# Side-chain swaps in a minibinder for putative phosphoserine phosphatase 2

The target was putative phosphoserine phosphatase 2 from Xanthomonadales.

Target sequence: MIGKHVGIDLLRHGDTGQRSYRGQLDDPLSALGWSQLRAAIFGRSWDAIVTSPLRRCAEFAQDLARARRVPLRVDPRLVEYHFGKWQGVPIETLAKDQGDALGRFWSDPVAHPPPGGEAFADFRDRLCAGLNDVAEAAQTQRVLVVTHGGVIRLLRCEAEGRDFGEMANIDVPHASLHPLHWAAPSGAQASA

Starting binder: MPSDDDLTDDERFDRRMALLAAARDEWARENGVDPEELMRLTREYLGIKAAGLSSSSFSPSLASLVRALSEVAESEEEIELFFIILAAEAWN

Co-folded model of the target and the binder:
């Protein structure tokens, strides 16, 4: 039996000091964000790192991979949900100008995406494809995946068999670690 | 800290949100409410507001949280903005 699971941990990036939907905007970490991430990885180790290319993930992942002398791979499929026209708009401005649209998005983000926002199916499909490749390539290694809040929410719902309406309830603070049981696609079924 | 008259709009906003966050955190500790339940209450608030319903529709827990936030908030609009920001930050 070849391994169909690897030890995968998902890590949300740290603080950036921003108070808007960032999505695929390319902010660096704040000083606080670096501190949060260094605390989060204390006493832990991995055999390989995979990261979103966005600076708030990739800069820490590169620093960690260098310090620990482990392989690093950048995977563009792991970027945050694209919030369309809301990206970079201050939340207080969105609340004032588009409060009803925000409320609808929060109630049901699948049905009510931001204007120009990524289709949920595309978001889900790219994330699942990315994690399938991580699981398939990693065999028995422990892998750290450095990524984003929306990404972790979706992947946990997928892996745990939770309805996607529950995504918004999953607590994913900055620099939080989330162990993930992910089954790579294969022809063989797991034993009971 | 500078007085409110010396703060930029962004600094004043940050100060207000921090006060509300501290009140929420104290309320959660006093009531034994964990982070997942706080997000459920946030969604409940925003759902009731989006439906155009009044505060009489709040669950007892949400009513209690809103009452605690009202002790530090400058307006009901500030409380609504706080919850919207919490929901938005959860996605970043």

Every structure and binding outcome here was predicted, not measured.

## Trial 1: Met39Asn

Met39, in the binder's second helix, rested against the target's Trp106. The predicted effect of Met39Asn was stronger binding, making this variant the baseline for the next swap. Asn39 lay against the target's Asn169 and hydrogen-bonded to its backbone. That polar link probably outweighed the lost packing against Trp106.

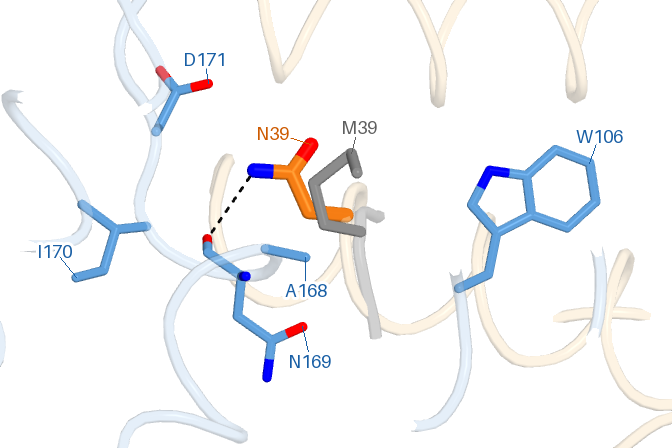
Met39Asn, with the old side chain in gray, the new one in orange, and target residues including Trp106, Asn169 and Asp171 in blue. Dashes in these pictures mark polar contacts in a single prediction; the text goes by what most predictions agree on, which may be fewer bonds.

## Trial 2: Glu36His

In the same helix, Glu36 formed a salt bridge with the target's Arg162 and touched its Asn169. When introduced into this binder, Glu36His impaired predicted binding and was dropped. His36 only grazed Asn169, and the binder's Asn39 lost its hold there. The salt bridge may have been steadying this whole stretch.

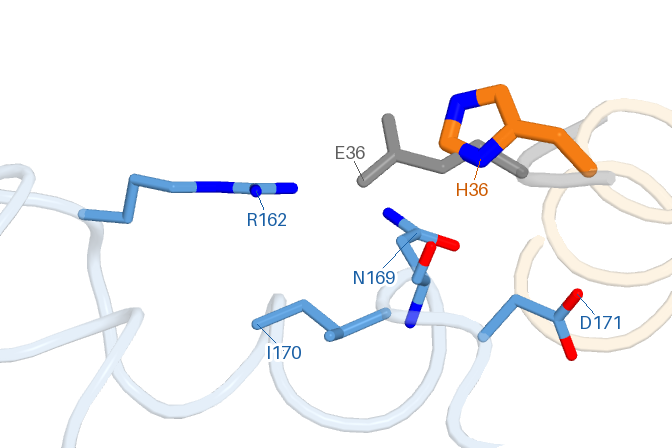
Glu36His with target residues Arg162, Asn169, Ile170 and Asp171.

## Trial 3: Ile85Tyr

Ile85, in the binder's fourth helix, leaned on the target's Ile91. For Ile85Tyr, computed binding was higher, and the swap joined the baseline. Tyr85 hardly reached Ile91, although the binder's Ala90 now met the target's Trp106. These contacts did not clearly explain the gain.

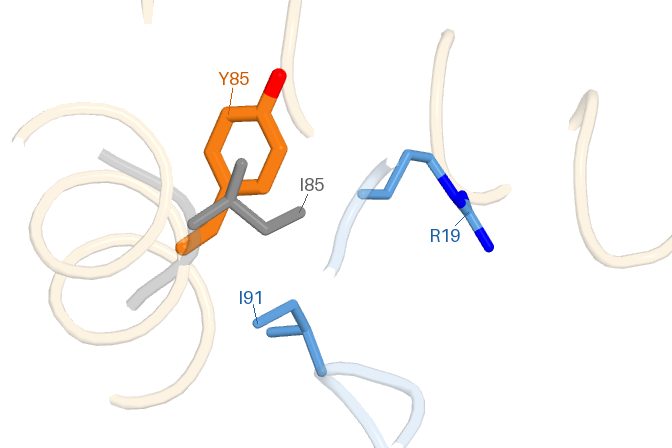
Ile85Tyr beside the target's Arg19 and Ile91.

## Trial 4: Ala87Pro

Further along that helix, Ala87 sat against the target's Trp106. According to the structural model, Ala87Pro decreased binding, so alanine stayed. Proline kept the contact, but the binder's Ala90 and Trp91 parted from the target's Trp106 and Tyr21, respectively. Proline cannot donate a backbone hydrogen bond and probably distorted the helix.

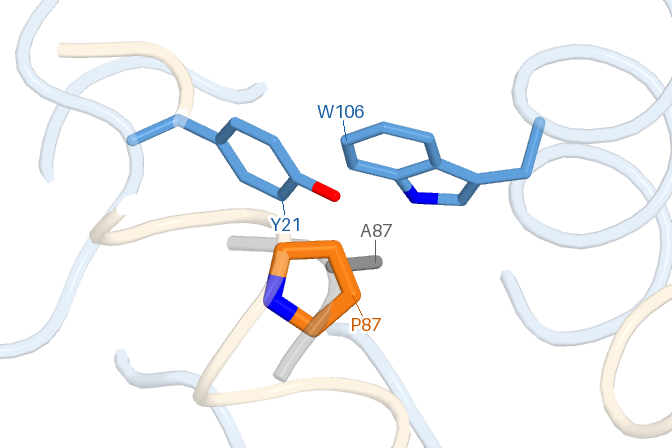
Ala87Pro with target residues Tyr21 and Trp106.

## Trial 5: Glu36Thr

This swap put a short, neutral side chain in place of the glutamate paired with the target's Arg162. With Glu36Thr, the binder was predicted to bind far less tightly, and the baseline stood. Thr36 made only faint contact with the target's Asn169, which the binder's Arg40 stopped touching. Threonine presumably lacked both the charge and the reach for this site.

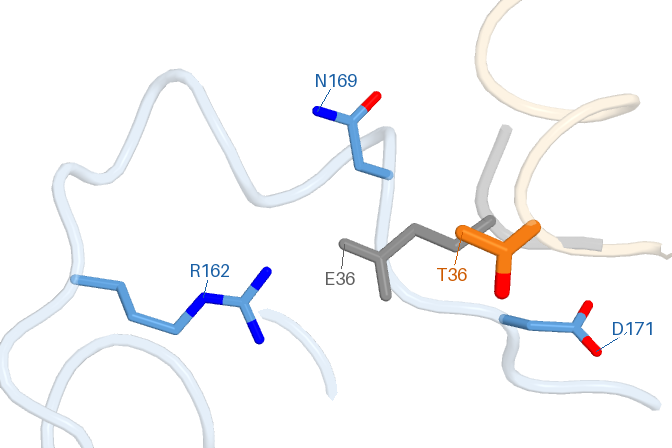
Glu36Thr near the target's Arg162, Asn169 and Asp171.

## Trial 6: Arg40Asp

Arg40, in the binder's second helix, lay alongside the target's Asn169. The expected effect of Arg40Asp was weaker binding, so it was set aside. Asp40 kept the contact and added a hydrogen bond, but the binder's Asn39 lost one it had been making to the target's Asp171. Extra negative charge near that aspartate may have unsettled the patch.

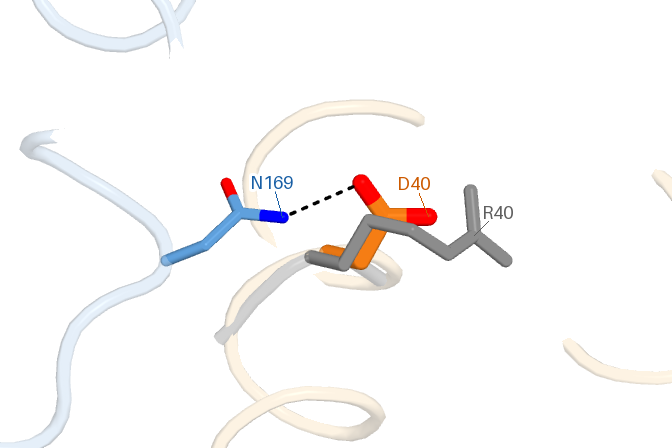
Arg40Asp beside target residue Asn169.

## Trial 7: Gly47Thr

Gly47, later in the second helix, just brushed the target's Gly103 and Ser107. Once introduced, Gly47Thr had no appreciable effect on modelled binding and was not kept. Thr47 settled against Ser107, while the binder's Ala50 lost touch with the target's Asp100. Small gains and losses may have cancelled.

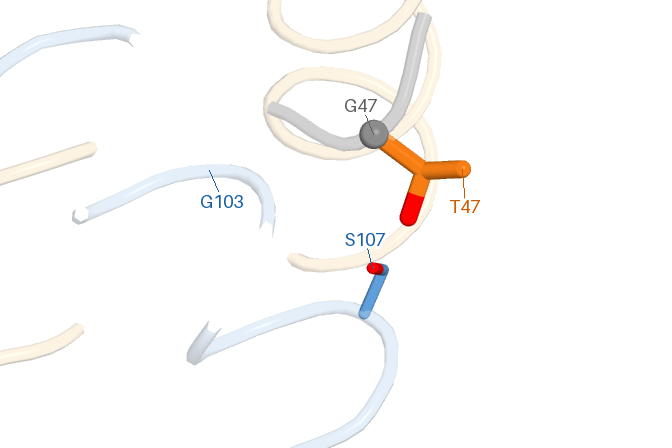
Gly47Thr with the target's Gly103 and Ser107.

## Trial 8: Asn39Phe

In the baseline, Asn39 hydrogen-bonded to the target's Asp171 and the backbone of its Asn169. For Asn39Phe, predicted binding was lower, so asparagine remained. The ring pressed against the target's Asn169, Ile170 and Asp171 but could not replace those bonds. With methionine also trailing asparagine, this position seemed to favor polar pairing over hydrophobic bulk.

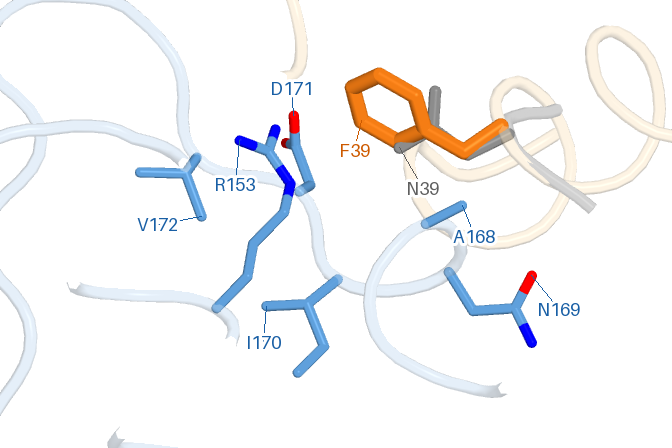
Asn39Phe among target residues including Asn169, Ile170 and Asp171.

## Trial 9: Phe13His

Phe13, in the binder's first helix, rested on the target's Arg19 and Glu92. According to the model, Phe13His left binding about the same, and the baseline was unchanged. The smaller, more polar ring only skimmed those residues, suggesting that the original packing contributed little.

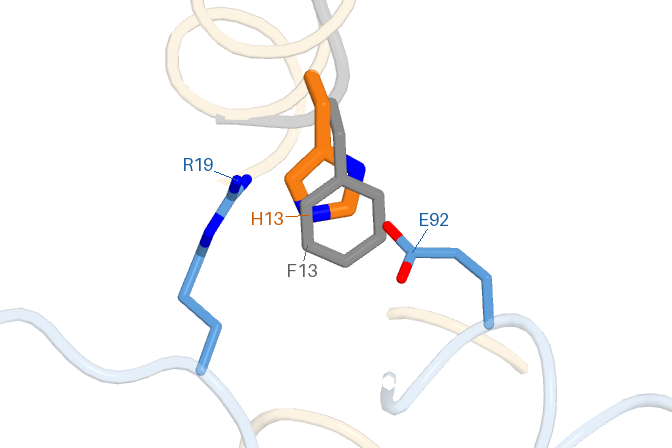
Phe13His beside the target's Arg19 and Glu92.

## Trial 10: Glu36Trp

A large aromatic side chain replaced Glu36, the binder's partner for the target's Arg162. With Glu36Trp, the binder appeared to bind less tightly in the prediction, and the swap was discarded. Trp36 spread over the target's Arg162, Asn169 and Ile170, but the salt bridge vanished, as did the bond from binder Asn39 to target Asp171. Broader packing apparently could not make up for them.

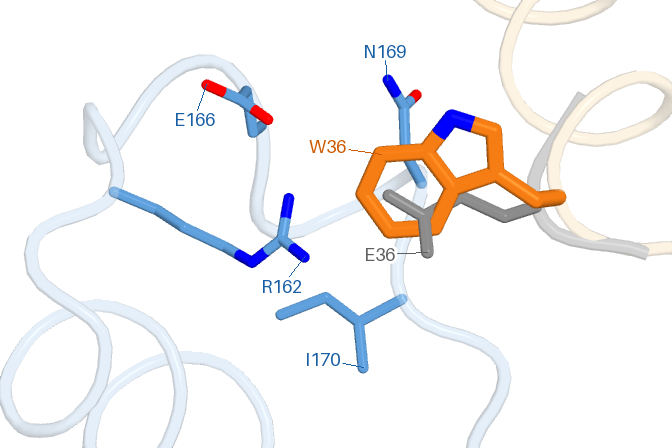
Glu36Trp with target residues Arg162, Glu166, Asn169 and Ile170.

## Trial 11: Asp14Gln

Asp14, in the binder's first helix, formed a salt bridge with the target's Arg19. The computed effect of Asp14Gln was neither clearly stronger nor weaker binding, so aspartate stayed. Neutral Gln14 still lay against Arg19. Either that contact compensated or this salt bridge was worth little to begin with.

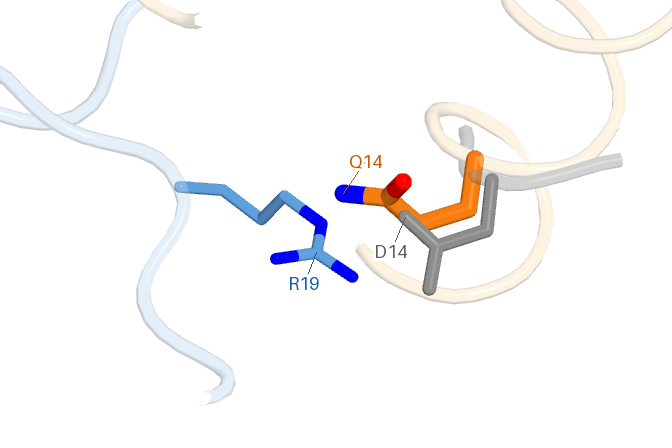
Asp14Gln next to the target's Arg19.

## Trial 12: Glu36Arg

This swap reversed the charge of Glu36, which faced the target's Arg162 and Asn169. When placed in this binder, Glu36Arg severely impaired predicted binding and was rejected. Arg36 found no lasting partner on the target, and the binder's Asn39 and Arg40 both let go of Asn169. Repulsion from Arg162 probably compounded the loss of the salt bridge.

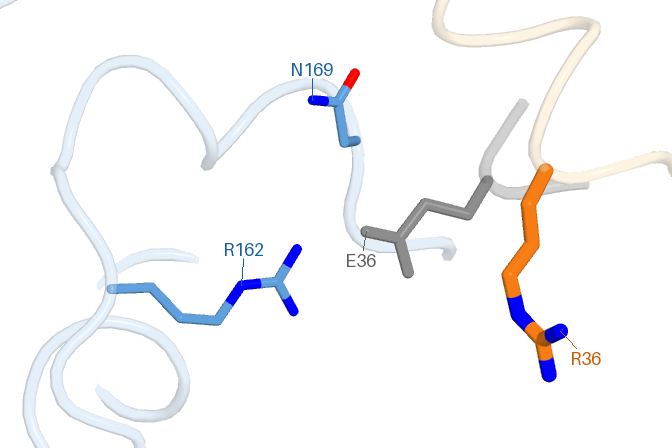
Glu36Arg with the target's Arg162 and Asn169.

## Trial 13: Trp91Thr

At the end of the binder's fourth helix, Trp91 nestled among the target's Tyr21, Phe83, Phe105, Trp106, Gly150 and Met167. For Trp91Thr, modelled binding was roughly steady, and the baseline kept tryptophan. The much smaller Thr91 still reached Tyr21, Phe83 and Trp106. The contacts did not explain why giving up the rest cost so little.

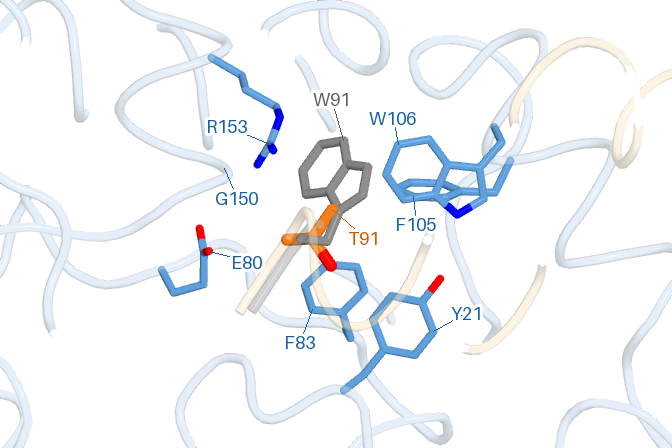
Trp91Thr among target residues including Tyr21, Phe83, Phe105 and Trp106.

## Trial 14: Ala88Met

One helical turn earlier, the binder's Ala88 touched the target's Tyr21 and Ile91. According to the structural model, Ala88Met increased binding, and it entered the baseline. Met88 kept those partners and extended to the target's Arg19 and Ser20, while the binder's Phe13 and Ile84 gained contact with Ile91. The long, flexible side chain probably filled space that alanine had left open.

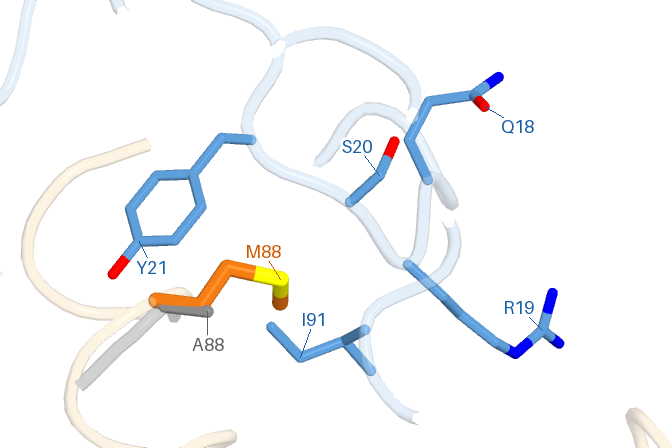
Ala88Met with target residues including Arg19, Ser20, Tyr21 and Ile91.

## Trial 15: Ile84His

Ile84, on the same face of the fourth helix, met the target's Ile91, Ala95 and Leu102. With Ile84His, the binder was predicted to bind more tightly, and the swap was kept. His84 retained those neighbors and also reached the target's Gly99. Its flat ring may have fitted the surface beside that glycine better than branched isoleucine did.

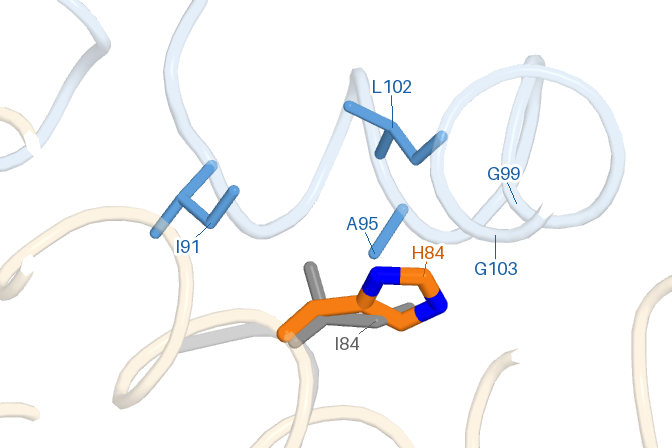
Ile84His with target residues including Ile91, Ala95, Gly99 and Leu102.

## The final design

The best design carried Met39Asn/Ile84His/Ile85Tyr/Ala88Met. Its predicted binding was far better than the starting binder's, and its interface was modelled with confidence.

Final binder: MPSDDDLTDDERFDRRMALLAAARDEWARENGVDPEELNRLTREYLGIKAAGLSSSSFSPSLASLVRALSEVAESEEEIELFFHYLAMEAWN

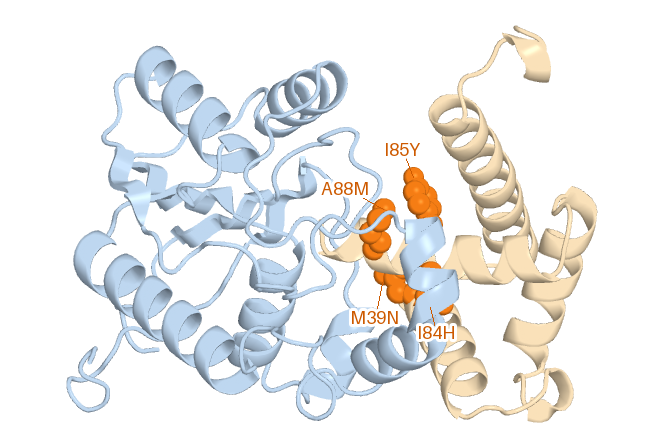
The final complex, with the target in pale blue, the binder in pale orange, and side chains that differ from the start as orange spheres.

## What this target wants from a binder

The predictions favored polar pairing along the binder's second helix. Glu36, opposite the target's Arg162, outperformed histidine and tryptophan, and beat threonine and arginine by a wide margin. Position 39 did best with asparagine, hydrogen-bonded to the target's Asn169 backbone and Asp171.

Along the fourth helix, shape seemed to matter more. The models favored a histidine ring at 84 against the target's Ile91 to Leu102 stretch, a long methionine at 88 reaching its Arg19 to Tyr21 loop, and, for unclear reasons, tyrosine at 85. Binder positions 13, 14, 47 and even the well-enclosed 91 each tolerated the swap tried there.

The predictions argued against losing the negative charge at binder position 36, hydrophobic bulk at 39, aspartate at 40, and proline within the helix at 87.